User: The target is dihydrofolate reductase from Actinomycetes, and the binder is a nanobody. Both chains are numbered sequentially.
Target sequence: MNVGLIWAQTPDGVIGAGNAIPWRLPEDMAHFKATTLGHPVVMGRKTWDSLPPRFRPLSGRRNIVVTRDARWEAEGAERAGSVSQALEIAARSTEALDIAARSTEPTATVWVIGGGEIYRAALPHATTLSVTEVDTTVPGDTHAPTPGPQWQPAEDRGWATSATGLRYRIRTYTRPAAPRP
Starting nanobody sequence: EVQLVESGGGLVQPGGSLRLSCAASGFTISSGFMAWFRQAPGKEREGVSGIIPLVGITYYADSVKGRFTISSDNAKNTVYLQMNSLRPEDTAVYYCARGNGFFGPSLEPEYFDYWGKGTLVTVSS

Modelled complex:
Amino acid sequence: MNVGLIWAQTPDGVIGAGNAIPWRLPEDMAHFKATTLGHPVVMGRKTWDSLPPRFRPLSGRRNIVVTRDARWEAEGAERAGSVSQALEIAARSTEALDIAARSTEPTATVWVIGGGEIYRAALPHATTLSVTEVDTTVPGDTHAPTPGPQWQPAEDRGWATSATGLRYRIRTYTRPAAPRP
Amino acid sequence: EVQLVESGGGLVQPGGSLRLSCAASGFTISSGFMAWFRQAPGKEREGVSGIIPLVGITYYADSVKGRFTISSDNAKNTVYLQMNSLRPEDTAVYYCARGNGFFGPSLEPEYFDYWGKGTLVTVSS
Repeated sequence: MNVGLIWAQTPDGVIGAGNAIPWRLPEDMAHFKATTLGHPVVMGRKTWDSLPPRFRPLSGRRNIVVTRDARWEAEGAERAGSVSQALEIAARSTEALDIAARSTEPTATVWVIGGGEIYRAALPHATTLSVTEVDTTVPGDTHAPTPGPQWQPAEDRGWATSATGLRYRIRTYTRPAAPRP
Repeated sequence: EVQLVESGGGLVQPGGSLRLSCAASGFTISSGFMAWFRQAPGKEREGVSGIIPLVGITYYADSVKGRFTISSDNAKNTVYLQMNSLRPEDTAVYYCARGNGFFGPSLEPEYFDYWGKGTLVTVSS
């Protein structure tokens, strides 16, 4: 089971303000869907609450929500008490049915989709990052994690201009298989 | 429970001004995206303006830019819409709405999960 993190940030690391993404970037929304569709997604309770009603749960994806509230439940979501438990849930449920017959091939990536605390807890488990850089300056209260130097660029689409006029760049980073500690 | 209560609507002459208020309860407005919508008779509900109250970032439909100003008083849990230079085409029921910001600040109705009952604004000579 591969663990990927996906987010968009400003140059100074802002990813959110008041439980909202403070820019509109349709190309990144399309990238998010293309990357996560058909994969389990892991998110915090605040990120779940930030999904519009028609997109809650995100269709075509298992939605796993991390919350310490053991009584929390929502239609279309699986609850986890921690990021580690969420990653276990993502791996076990998929492997229990069809994937066990194809055990020689990596079969699933779980995508961590936010928020900031969830990204930080998940980063030690990750081997792939999808990072969209948005060339704007906005105030925010939520910031991206800082990956270490072991993260290497694997794909870079170059700078582009959105239909909204924002400049952006989607980059993929990878690192070697999970660290021993 | 979440409630949004609009006030401040009324009859005003073209070129006049009105200030709408939206008192929110059951949640804190600084933890989301708030917006004003309007609906004229026989027309679809359309986005007018939005705000991320925590940081004060605002958004406007092209038809109201330069004339309308959205603001918030987070201590009073209230959002305002200052409407200046009003035109007959601004006549509508105005709704306050609470939205979700995962996909950014959209003024599309499907991105909002709570709505007030509305306040009528009539611009007529």
Every structure and effect discussed here is computed, with the binding interface scored on predicted models, and none of it is measured. Take Y59G first. Y59 sits in CDR2, and its side chain hydrogen-bonds to the target's backbone at P22. What happens when it becomes glycine?

Expert: The Y59G mutant underperforms the parent sequence in silico by a wide margin, so Y59 stays. The model no longer settles on a reliable placement, which leaves no new contacts to read. The likely reason is that glycine has no side chain with which to replace the tyrosine's hydrogen bond.

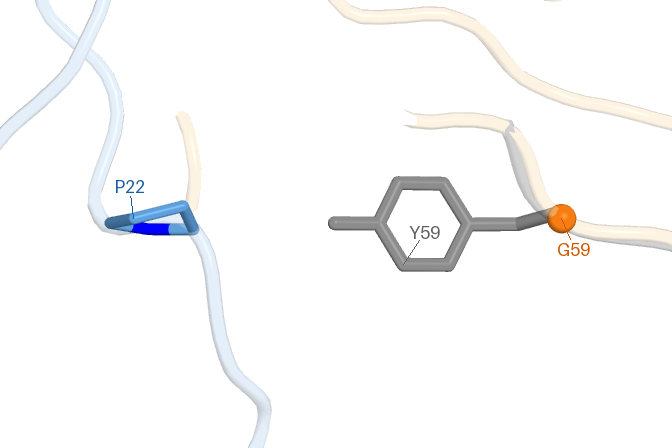
Y59G laid onto the earlier pose, with the old side chain in gray, the new residue in orange and target residue P22 in blue. These views use one predicted model apiece and draw its polar contacts as dashes; the text follows the consensus of the predictions, so the two can differ.

User: Now Y59T + S106W + Y111H. Y59 has the same bond to P22. In CDR3, S106 only grazes the target's R24, while Y111 lies against the target's P52 and F55. How does this triple mutant do?

Expert: It brings a large predicted loss, and the parent sequence is unchanged. Again the binder has no dependable modelled position. Threonine and histidine are both smaller than the tyrosines they replace, which may cost contact area, but the three substitutions can't be told apart here.

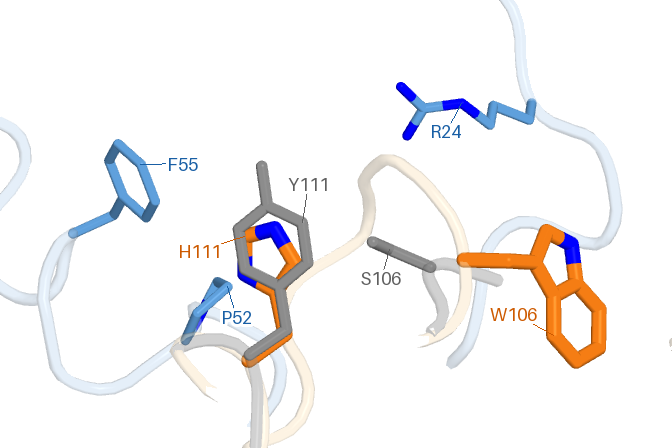
S106W and Y111H laid onto the earlier pose, near target residues R24, P52 and F55.

User: What about S31T? S31 is in CDR1, at the edge of the interface, with only slight contact to the target's G18 and N19.

Expert: The modelled interaction is essentially unchanged, and S31 is kept. T31 has the same light contact with G18 and N19. Threonine is serine plus one methyl group, so a small effect at a peripheral position is plausible.

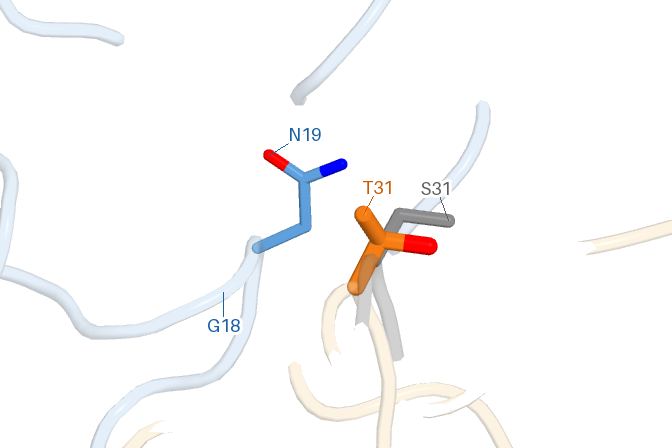
S31T beside target residues G18 and N19.

User: Next is G32P + V55K. G32, in CDR1, shares a backbone-to-backbone hydrogen bond with the target's G18. V55, in CDR2, packs against the target's A17 and P139.

Expert: This mutant falls far behind the parent sequence in silico and is not carried forward. No trustworthy pose comes out of the prediction. Lysine puts a charge where valine had nonpolar contacts, and that may hurt, but proline's rigid backbone could be equally to blame.

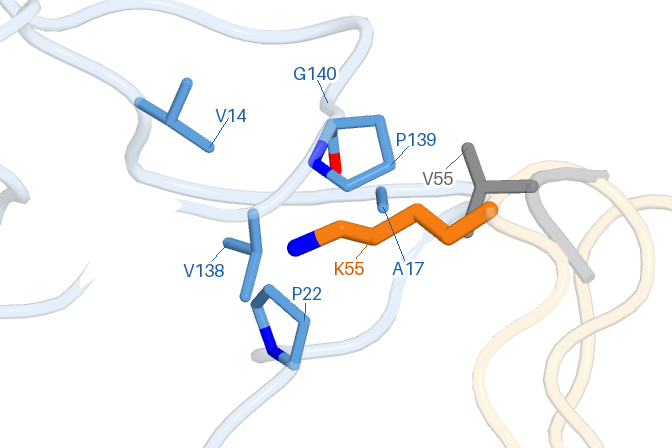
V55K laid onto the earlier pose, among target residues V14, A17, P22, V138, P139 and G140.

User: Then N100W + P105L, both in CDR3. The N100 side chain hydrogen-bonds to the target's backbone at D49, and the residue also packs on S50, L51 and P52. P105 rests on the target's W23 and R24.

Expert: The pair outperforms the parent sequence in silico, so both substitutions carry forward. W100 gives up the D49 bond and packs on L51, P52 and P53. L105 covers P22 and W23 and gains a backbone hydrogen bond with W23. Larger nonpolar side chains probably suit this proline-rich surface, although the pair doesn't show how much each one contributes. The gain comes even though G32 loses its bond to G18.

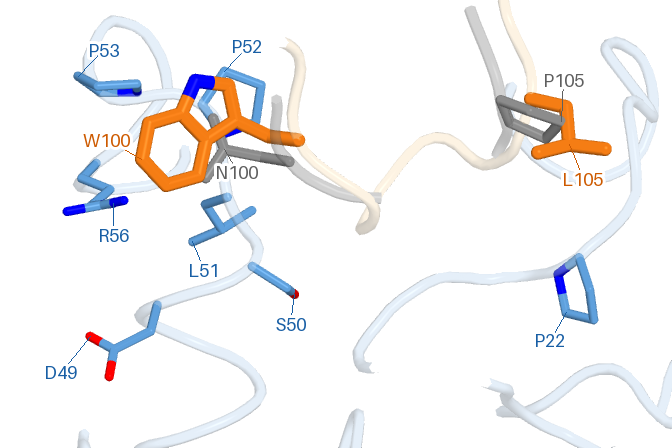
N100W and P105L with target residues P22, D49, S50, L51, P52, P53 and R56.

User: Does S31T behave differently on this new parent sequence? S31 now just brushes the target's N19.

Expert: No, the prediction comes out level again, and S31 remains. T31 has the same faint contact with N19, so the extra methyl group seems to find nothing new to touch.

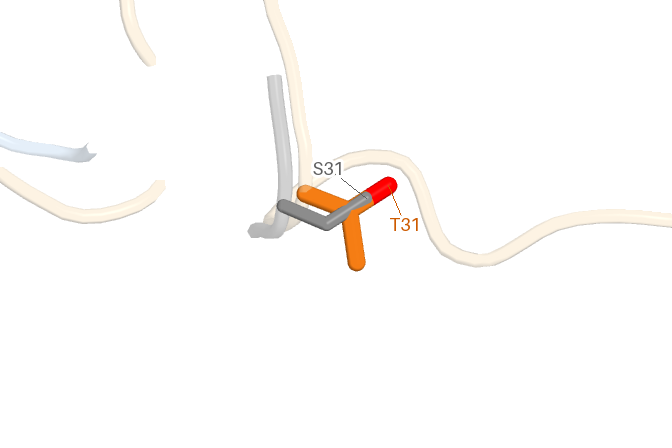
S31T on the newer parent sequence, with no target residue close enough to be drawn.

User: Consider Y59D + F103I + D113F. Y59 now packs on and hydrogen-bonds to the target's R24. F103, in CDR3, packs on the target's M29, P52 and F55, and D113, also in CDR3, sits against the target's P53.

Expert: The modelled interaction becomes much weaker, and all three original residues stay. The prediction can't place this binder with confidence. Aspartate's charge could in principle suit R24, but the mutant loses two aromatic rings, at 59 and 103, which may matter more. The combination leaves that unproven.

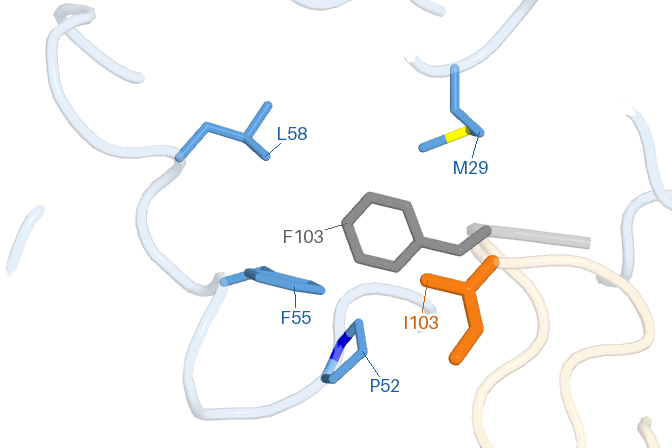
F103I laid onto the earlier pose, near target residues M29, P52, F55 and L58.

User: And L54N + D113Y? L54, in CDR2, packs on the target's G18, and D113 still lies against P53.

Expert: There is a large predicted loss, and the parent sequence stands. With no reliable pose and two substitutions made together, the contacts don't explain which change does the damage.

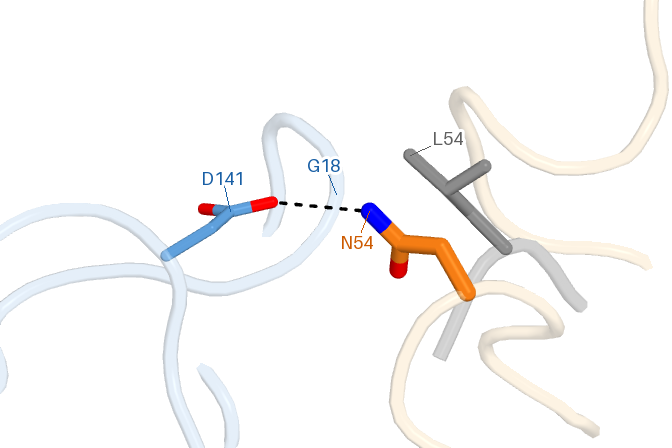
L54N laid onto the earlier pose, near target residues G18 and D141.

User: Now a single substitution, L105R. L105 packs on the target's P22 and W23 and shares a backbone hydrogen bond with W23.

Expert: L105R underperforms in silico, a clear loss though not a collapse, so L105 stays. R105 keeps those contacts and even adds a backbone hydrogen bond with I21, while Y59 no longer packs on R24. One possible reason is that a second positive charge is unwelcome near the target's own R24.

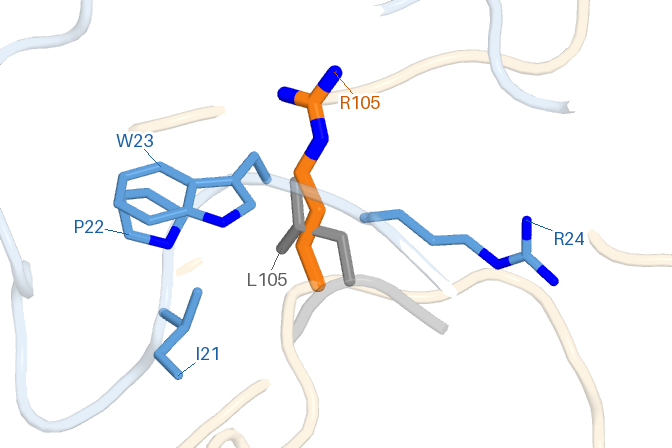
L105R beside target residues I21, P22, W23 and R24.

User: What of I52K + G101P? I52, in CDR2, packs on the target's G18, A20 and P22. G101, in CDR3, makes backbone hydrogen bonds with I21 and S50.

Expert: The mutant does far worse than the parent sequence in silico and is dropped. No firm pose remains. Proline is rigid and lacks the usual backbone N–H, so it is a doubtful fit where the backbone does the bonding. Lysine's charge among nonpolar contacts may add to the problem.

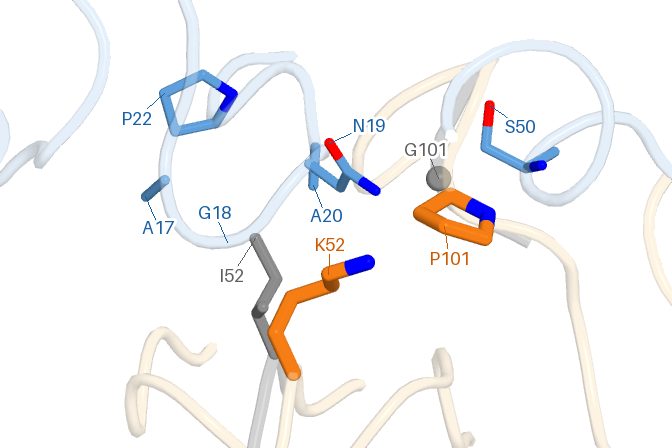
I52K and G101P laid onto the earlier pose, near target residues A17, G18, N19, A20, P22 and S50.

User: Try L54R, at the CDR2 position where leucine packs on the target's G18.

Expert: L54R brings a predicted gain and joins the parent sequence. The binder's R54 still packs on G18, while E110 loses its backbone hydrogen bond to the target's own R54. The listed contacts don't account for the gain. The target's acidic D141 is nearby and might favor a positive charge, but no salt bridge appears in this model.

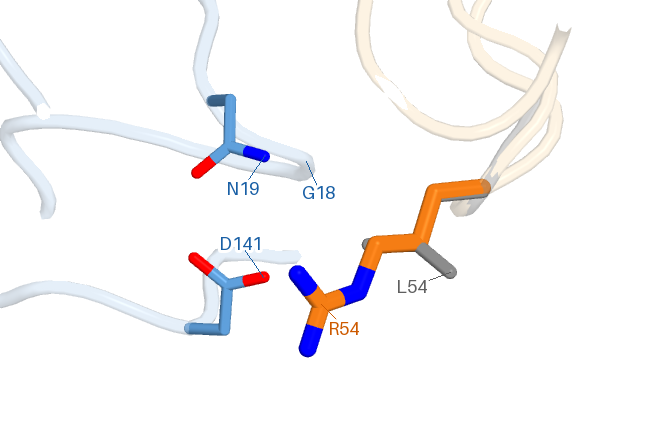
L54R near target residues G18, N19 and D141.

User: Next, F102H + L105Y + S106E, all in CDR3. F102 packs on the target's F32, T47, S50, L51 and I113 and has a backbone hydrogen bond with S50. L105 packs on P22 and W23, and S106 grazes R24.

Expert: This is a large predicted loss, and none of the three is kept. E106 does form a salt bridge with the target's R24, and the binder's R54 forms one with D141. But H102 no longer reaches F32, T47 or I113, and Y105 shifts to I21 and R24. Putting a smaller, more polar ring in a largely nonpolar site may outweigh the new charge pairs.

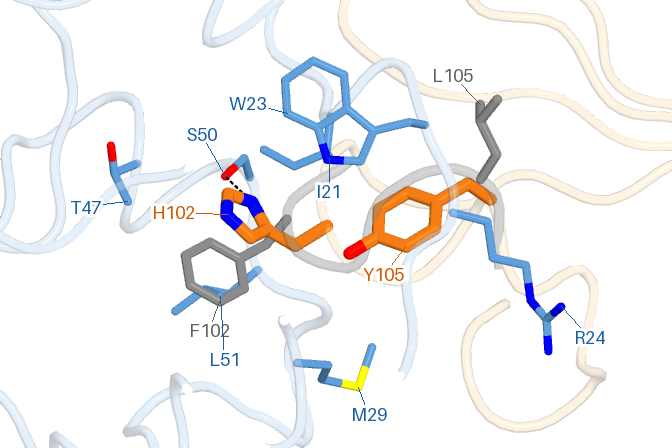
F102H and L105Y near target residues I21, W23, R24, M29, T47, S50 and L51.

User: How about Y59L + L105G + D113L? Y59 packs on the target's R24, L105 on P22 and W23, and D113 on P53.

Expert: The mutant underperforms in silico, and the parent sequence holds. L59 takes up contact with P22 and W23, and L113 touches P53 and the target's R54, but G105 makes only marginal contact and its bond with W23 is gone. Losing the whole side chain at 105 is a plausible cause, though not an isolated one.

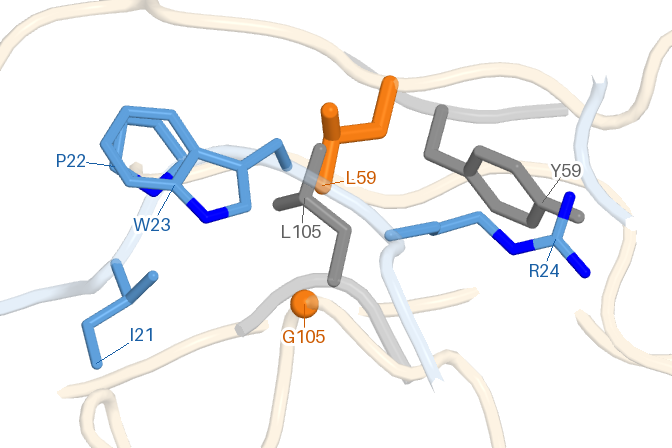
Y59L and L105G near target residues I21, P22, W23 and R24.

User: Then I57Y + G101S + G104V. I57, in CDR2, packs on the target's P22 and P139. G101 has its backbone bonds with I21 and S50, and G104, in CDR3, lightly touches I21 and W23.

Expert: The modelled interaction weakens severely, so all three revert. The pose is too uncertain to interpret. Each substitution adds bulk, and crowding is a reasonable guess, but the culprit can't be singled out.

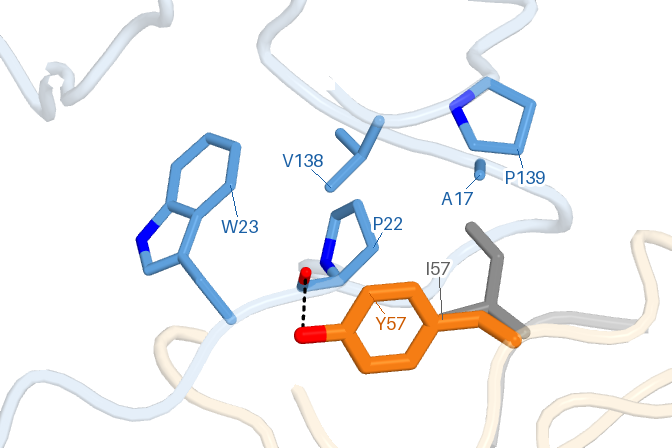
I57Y laid onto the earlier pose, near target residues A17, P22, W23, V138 and P139.

User: And S31T + F33Y + V55F? S31 barely meets N19, F33 in CDR1 has no steady contact with the target, and V55 packs on A17.

Expert: This mutant outperforms the parent sequence in silico, and all three substitutions carry forward. F55 now packs on the target's A17, G18, P139, G140 and D141. Elsewhere, the binder's R54 forms a salt bridge with D141, and E108 forms one with R24. The larger aromatic side chain at 55 is the likeliest contributor, since S31T alone was neutral and Y33 still makes no steady contact, but V55F isn't tested by itself.

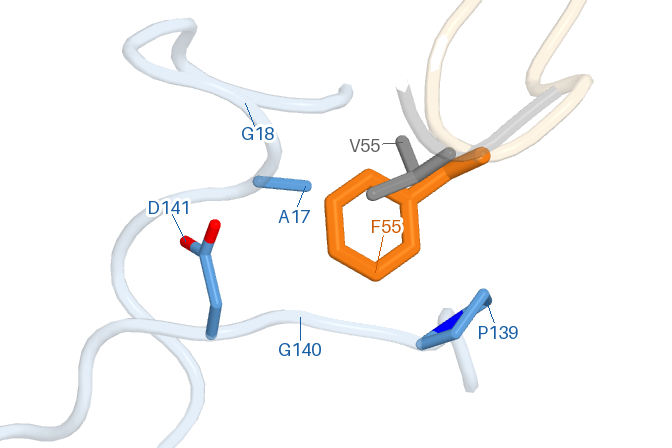
V55F with target residues A17, G18, P139, G140 and D141.

User: What does W100N do, putting asparagine back where tryptophan packs on the target's L51, P52 and P53?

Expert: It produces a large predicted loss, so W100 stays. N100 recovers its side-chain hydrogen bond to the backbone of D49 and still packs on L51 and P52, but it loses P53. In this background, the tryptophan's broad nonpolar surface appears to be worth more than that one hydrogen bond.

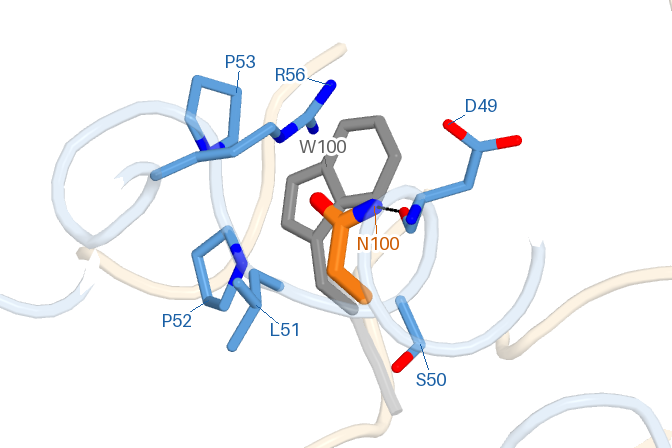
W100N near target residues D49, S50, L51, P52, P53 and R56.

User: Which sequence is best overall, and what does this target want from a binder?

Expert: The best is the parent sequence that W100N was tested against. It carries S31T, F33Y, L54R, V55F, N100W and P105L, and it is predicted to be far better than the start.
Final nanobody sequence: EVQLVESGGGLVQPGGSLRLSCAASGFTISTGYMAWFRQAPGKEREGVSGIIPRFGITYYADSVKGRFTISSDNAKNTVYLQMNSLRPEDTAVYYCARGWGFFGLSLEPEYFDYWGKGTLVTVSS

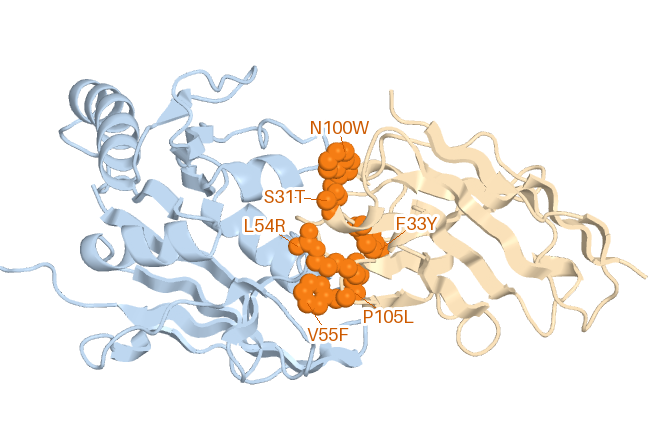
The whole final complex, with the target in pale blue, the binder in pale orange and the side chains that differ from the start as orange spheres.

User: So what are the lessons, position by position?

Expert: The predictions favor a broad nonpolar CDR3 surface. Tryptophan at 100 has the clearest support, packing on the target's L51, P52 and P53. Phenylalanines at 102 and 103 fill neighboring nonpolar sites, and replacing either coincides with large losses, though only in combinations. Position 105 favors leucine against P22 and W23; arginine alone is worse there.

G101 is best left as glycine, since its backbone bonds with I21 and S50, and both mutants that change it fail badly in the predictions, alongside other substitutions. In CDR2, Y59 should stay aromatic: glycine alone is very costly. Arginine at 54 is favored on its own and later pairs with the acidic D141. Phenylalanine at 55 looks helpful beside A17 and P139, while lysine there appears in a failed pair. Nonpolar I52 and I57 are also safer kept.

Position 31 hardly matters between serine and threonine. D113 remains unresolved, because it was changed only alongside other residues. Above all, the predictions advise against trading nonpolar contact for a single new polar bond, and against adding positive charge near the target's R24.